Scientist: Which surface of the KorB domain does this 88-residue minibinder cover?
The target: MLSPFGKVIRSARIQTSTTLTQLANFLNVSVSFLSAVENGRKPVPSTWRGKAEEFFSQHGLKADFSKEIALSSKQINLDGLPTQTANVLSRVSAVNFQRLSDDRVKEFLEALDKLEKEQNK
The starting binder: GLTEKDIEDFIKEEYKKNNESPEKAAYDIAEAFIDEHVKNEEDLKVLSEYAGIDDDFTYEDVLIGPGSSKYKKGAKKFADKIVKLLNQ

Predicted structure:
């Protein structure tokens, strides 16, 4: 089944007459990896944000795929993560951030920023 | 025109980029080849003969892609052939 990302990318490639190989080369991945992502067998890498739009802009199509990328990559895969990391991410996913005030969400993000800075020292 | 050499060259080059076993990589390689290189009924005939795919797999199924049961069956048959090639 095509992912939301796969649907819009196939349409864009048809409109611009570009190939899987050309896009895969631009994204620096194999053709088989890109095909699997488009066909919904693998998640869309978050690092592709903006890059697909850049590719198609160079081929004459102005498009915004940010919604489809977000929808196709909204899962966090816990496989291979250390148990503590997987546990923390699981607990974060249980929080309904839309029910929190903007100030509470900001506090949470600032706490994460502080922890990240401490690890870089 | 698509040739048997084109098919086998694609498989070998894609597998070089892959860190998985042939059994795990073959299906992704099969779908990628179909999506990238099968552009008409003649290309599909060459692939179907190479991989032993039933003659009910049509170019219309290729255009539908993974939503077609015939596409998935054809890709699986091609993946079996890919495994054999990579394991010899």

Colleague: A largely polar patch, with the target's basic Arg10, Arg41 and Lys42 around nonpolar Leu20 and Val31. The binder's second helix makes most of the contacts. All structures and binding outcomes here are computed predictions, not measurements.

Scientist: What happens with the binder replacement Glu36 to Asp?

Colleague: It is predicted to diminish binding. Glu36, in the second helix, hydrogen-bonds to the target's Leu20 and Thr21 backbone and to the Thr21 side chain. With Asp, no reliable complex emerges; perhaps the shorter acid falls short in this setting.

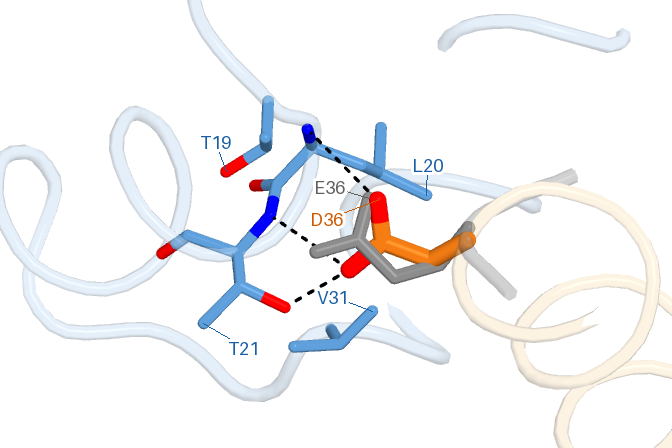
Glu36 to Asp, with the old side chain gray, the new one orange, and target Thr19, Leu20, Thr21 and Val31 blue. The close-ups each come from a single predicted structure, whose polar contacts are dashed; the text goes by what most predictions agree on, which may be fewer bonds.

Scientist: And Lys72 to Pro?

Colleague: A large predicted loss. Lys72 has no lasting target contact, yet the binder's placement becomes uncertain. Proline lacks a backbone amide hydrogen and may disrupt the fifth helix.

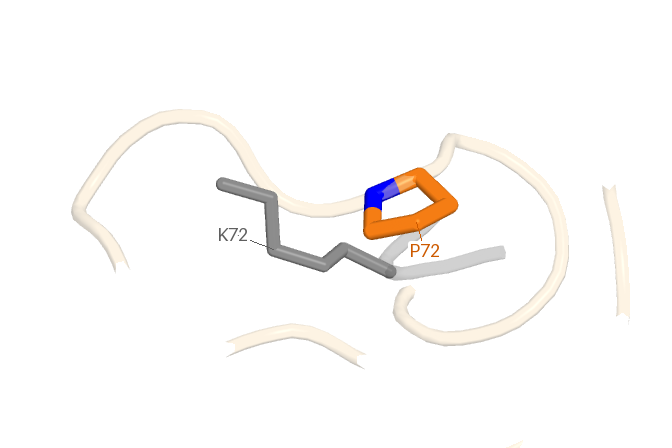
Lys72 to Pro, with no target residue nearby.

Scientist: How about Glu31 to Ser, Glu36 to Asp and Gly67 to Asp together?

Colleague: That candidate scores above the start and becomes the current lead. In the second helix, Ser31 gives up glutamate's salt bridge to target Arg41 and hydrogen-bonds to Ser35 as well as Asn39. Asp36 now holds target Leu20 and Thr21, while loop residue Asp67 adds a hydrogen bond to the target's Leu2 backbone. No single replacement can take the credit.

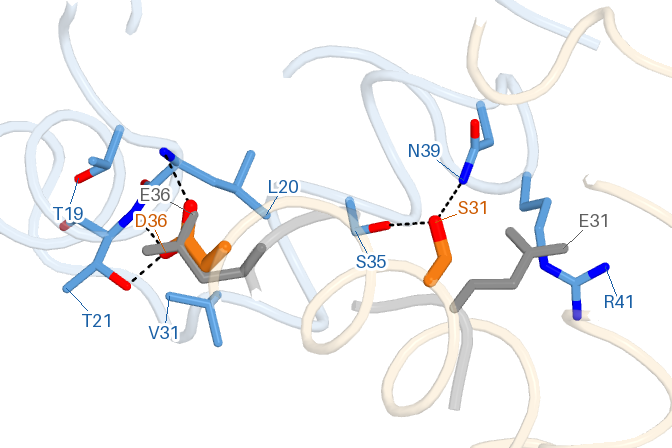
Glu36 to Asp and Glu31 to Ser, near target Leu20, Thr21, Ser35, Asn39 and Arg41.

Scientist: What does Asn40 to Ser do?

Colleague: It is predicted to be neutral, so Asn stays. Neither residue engages the target consistently from this loop.

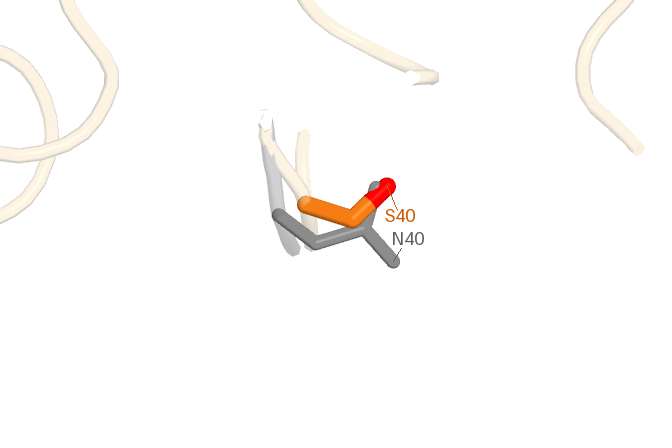
Asn40 to Ser, away from the target.

Scientist: Leu63 to Gln?

Colleague: No appreciable predicted change, and Leu remains. In the fourth helix, either residue only grazes target Arg10.

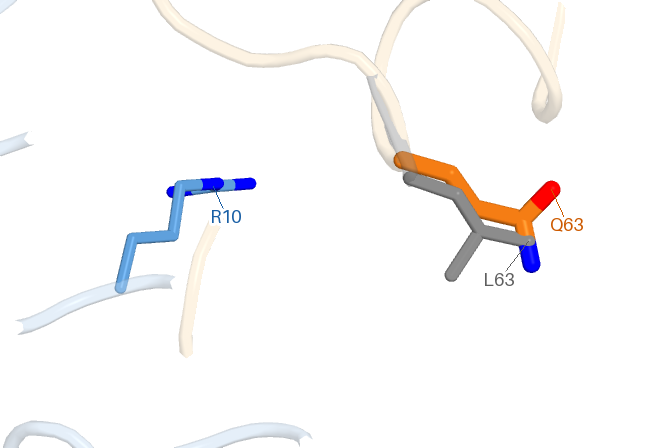
Leu63 to Gln, beside target Arg10.

Scientist: What about Ala32 to Glu, Asp36 to Leu and Gly65 to Asp?

Colleague: They are computed to be strongly unfavorable, leaving no dependable binding arrangement. Ala32 rests against target Val31, where glutamate may be too large and polar. Leucine cannot supply Asp36's side-chain hydrogen bonds, and replacing Gly65 near target Arg10 may strain the loop. Any could contribute.

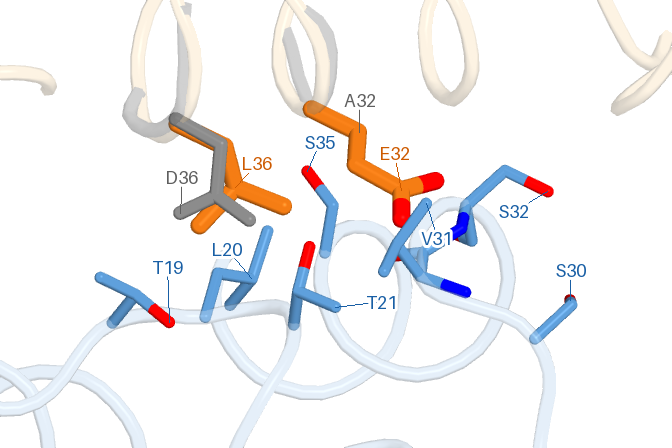
Asp36 to Leu and Ala32 to Glu, overlaid on the earlier pose near target Leu20, Thr21, Val31 and Ser32.

Scientist: And Asp35 to Glu?

Colleague: This replacement is predicted to boost binding and is carried forward. Asp35, in the second helix, pairs with target Arg10 but sits near the target's like-charged Glu38. The longer Glu35 lies against Arg10 and forms salt bridges with it and Arg13, so extra reach plausibly helps. The binder's Leu63 and Ile64 backbones also gain hydrogen bonds to Arg10, although contacts with target Asn39 are lost.

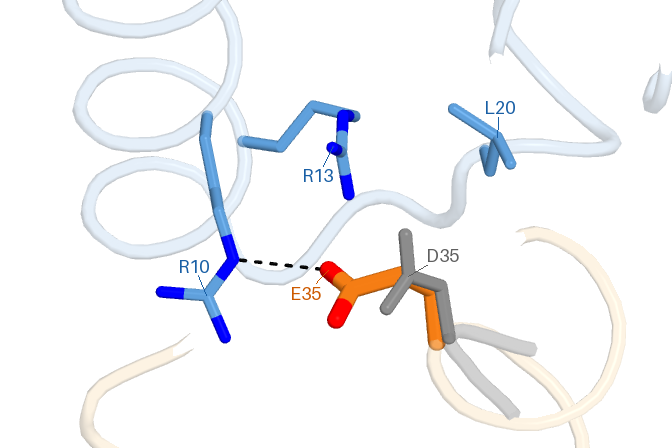
Asp35 to Glu, near target Arg10, Arg13 and Leu20.

Scientist: How do Asp9 to Asn, Tyr27 to Leu and Lys84 to Glu fare?

Colleague: A predicted gain, making this the current lead. Like tyrosine, Leu27 leans on target Arg41 from the second helix, and its backbone now hydrogen-bonds there too. Binder Ser31 also bonds to Arg41, and Asp28 regains a salt bridge to target Lys42. A smaller residue might let the helix settle better. Positions 9 and 84 lack stable target contacts, but their contribution cannot be excluded.

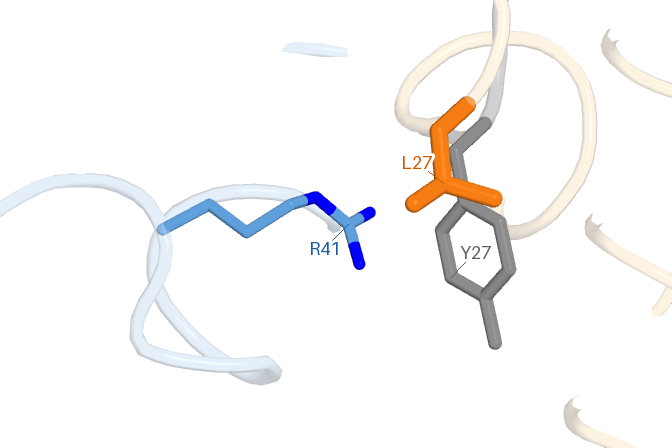
Tyr27 to Leu, beside target Arg41.

Scientist: Glu14 to Lys, Leu27 to Met and Asp28 to Ser?

Colleague: That candidate scores far below the current lead. Glu14, in the first helix, hydrogen-bonds along target Ser30 to Ser32; Lys14 finds no steady partner. Asp28's salt bridges to Arg41 and Lys42 vanish, and the binder sits differently, with Met27 against target Asn28 and Ser28 at Asn25 and Val29. Losing both acids probably removes anchors that orient it.

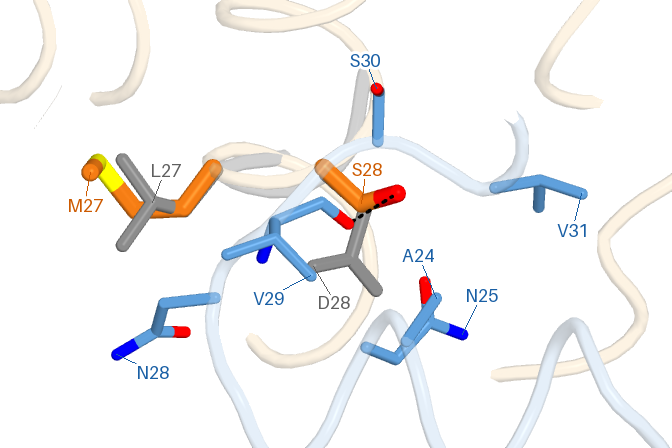
Asp28 to Ser and Leu27 to Met, with the old binder overlaid on the new pose near target Asn25, Asn28 and Val29.

Scientist: What of Glu20 to Tyr, Ile29 to Leu and Glu35 to Asp?

Colleague: They are predicted to be highly deleterious, and the binder cannot be placed with confidence. Tyrosine removes the loop charge that pairs with target Lys42, while Asp35 shortens the acid reaching Arg13. Ile29 only brushes target Ser32, so the acids seem the likelier causes.

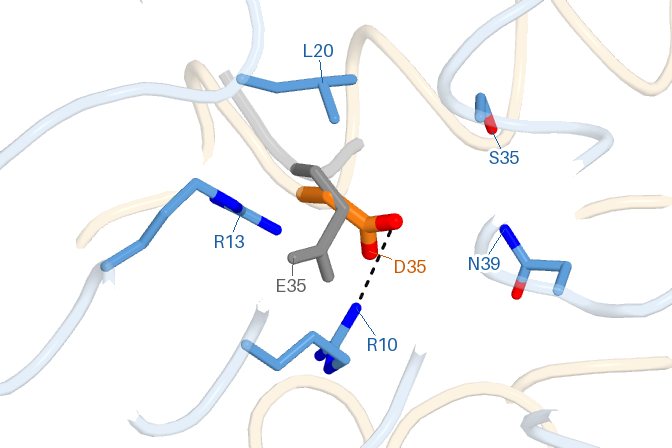
Glu35 to Asp, near target Arg10, Arg13, Leu20, Ser35 and Asn39.

Scientist: And Ser31 to Asn, Gly65 to Ser and Lys72 to Tyr?

Colleague: Predicted binding diminishes sharply. Ser31 hydrogen-bonds to target Ser35 and Arg41, whereas Asn31 merely skims the surface, and binder Asp28 loses target Lys42. Asparagine may fit poorly, though positions 65 and 72 also lose faint contacts with target Arg10 and Met1.

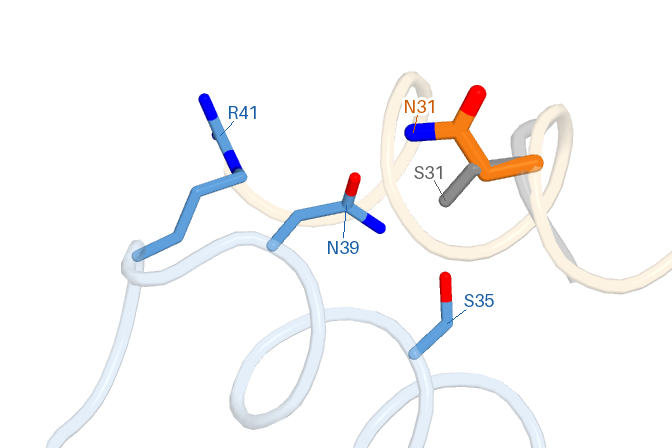
Ser31 to Asn, near target Ser35, Asn39 and Arg41.

Scientist: How about Glu35 to Phe, Ile64 to Lys and Pro66 to Glu?

Colleague: A heavy predicted loss, with no trustworthy complex. All three original residues engage target Arg10, and Pro66 also nestles against Leu2 and Asn39. Phenylalanine cannot form salt bridges, lysine may repel the arginine, and removing proline may loosen the loop.

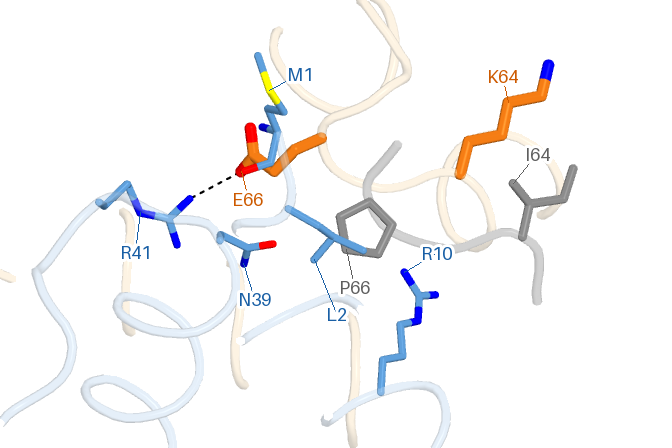
Pro66 to Glu and Ile64 to Lys, near target Leu2, Arg10 and Asn39.

Scientist: Lys76 to Ala?

Colleague: It scores about level with the current lead and is not kept. This fifth-helix position has no persistent target contact either way.

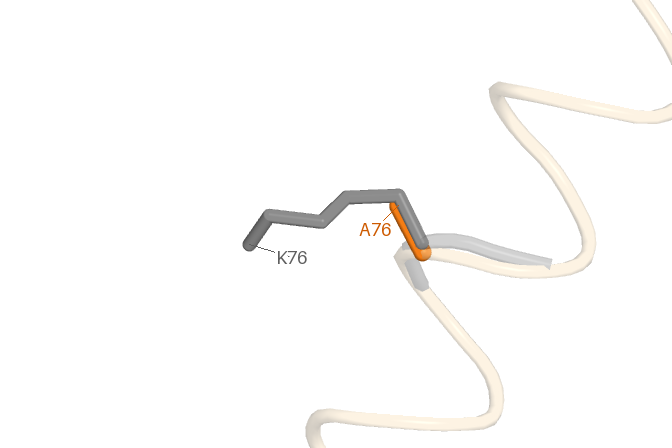
Lys76 to Ala, with no target residue in range.

Scientist: What happens with Glu20 to Asp, Leu27 to Ala and Ile64 to Ala?

Colleague: Together they are predicted to be neutral, so the current lead stands. Asp20 still pairs with target Lys42, and Ala27 keeps both packing and backbone bonding with Arg41, suggesting bulk is unnecessary there. Ala64 loses the backbone hydrogen bond to target Arg10 without evident net cost.

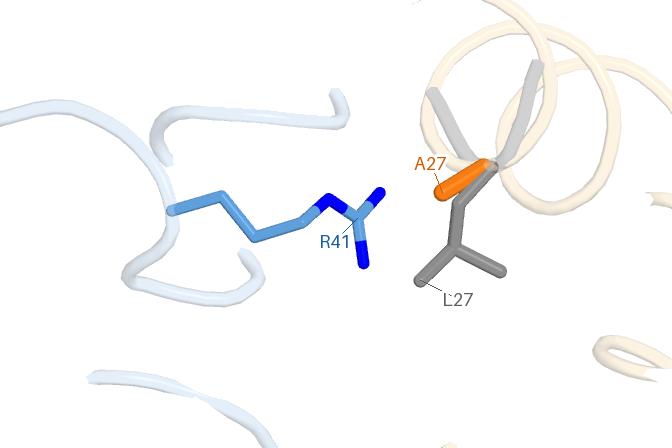
Leu27 to Ala, beside target Arg41.

Scientist: Glu14 to Leu, Asn18 to Gln and Asp28 to Trp?

Colleague: This candidate is computed to be very unfavorable, and its placement is unresolved. Leucine cannot reproduce Glu14's hydrogen bonds, and tryptophan puts uncharged bulk where Asp28 meets target Ser32, Ala36, Arg41 and Lys42. Loop residue Asn18 has only glancing contact with Ser32, so it may matter less.

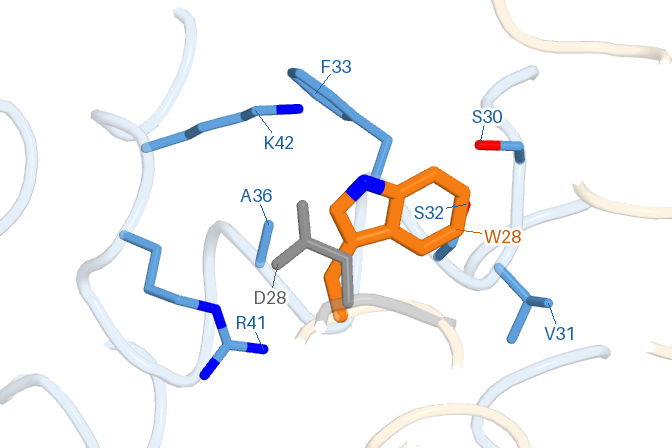
Asp28 to Trp, overlaid on the earlier pose near target Ser32, Ala36, Arg41 and Lys42.

Scientist: And Asp36 to Glu?

Colleague: It is predicted to diminish binding greatly. Glu36 keeps the hydrogen bonds to target Leu20 and Thr21, so local contacts don't explain it. Elsewhere, binder Glu35, Ile64 and Pro66 lose contacts with target Arg10, and Glu35 nears target Glu38. The longer side chain may shift the binder. Since the starting design favors Glu here, the preferred length apparently depends on the surrounding interface.

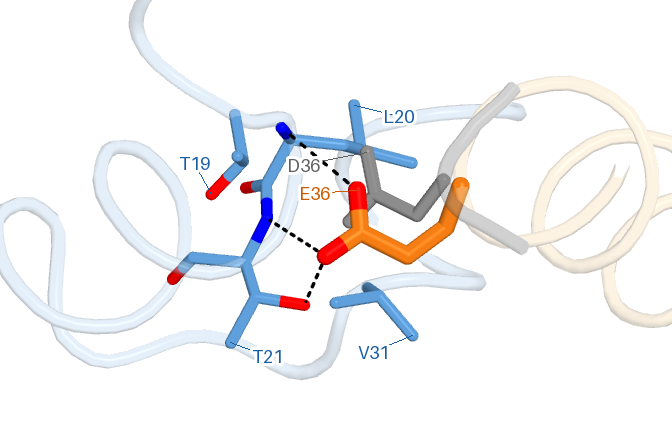
Asp36 to Glu, near target Thr19, Leu20, Thr21 and Val31.

Scientist: Which candidate comes out on top?

Colleague: The one carrying Asn9, Leu27, Ser31, Glu35, Asp36, Asp67 and Glu84, which scores far above the start in predicted binding.
Its sequence: GLTEKDIENFIKEEYKKNNESPEKAALDIASAFIEDHVKNEEDLKVLSEYAGIDDDFTYEDVLIGPDSSKYKKGAKKFADKIVELLNQ

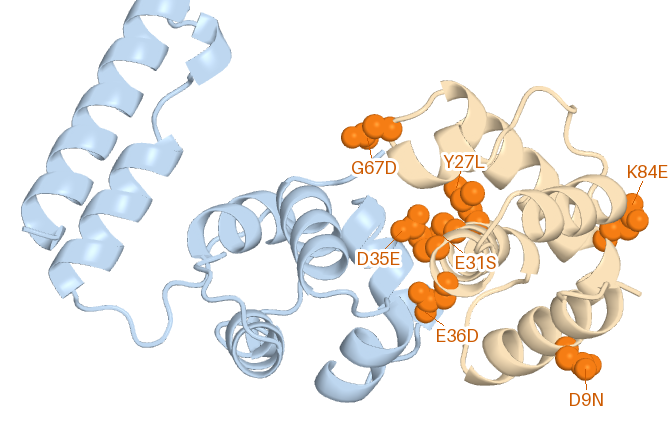
The final complex, with the target pale blue, the binder pale orange and side chains that differ from the start as orange spheres.

Scientist: So what does this target want from a binder?

Colleague: The predictions favor acids of suitable reach. The clearest cases are Glu35 for target Arg10 and Arg13 and, in this interface, Asp36 for the Leu20 and Thr21 backbone. Combined replacements also point to Glu14 for target Ser30 to Ser32, Asp28 for Arg41 and Lys42, either acid at 20 for Lys42, and Asp67 for the Leu2 backbone.

Between these, the favored designs have small Ser31 and Ala32, Leu or Ala at 27, Phe10 against target Val31, and Pro66 and the preceding backbone around target Arg10. The predictions argue against swapping interface acids for hydrophobic or basic residues, putting proline at 72, or treating Asp and Glu as interchangeable at 35 and 36.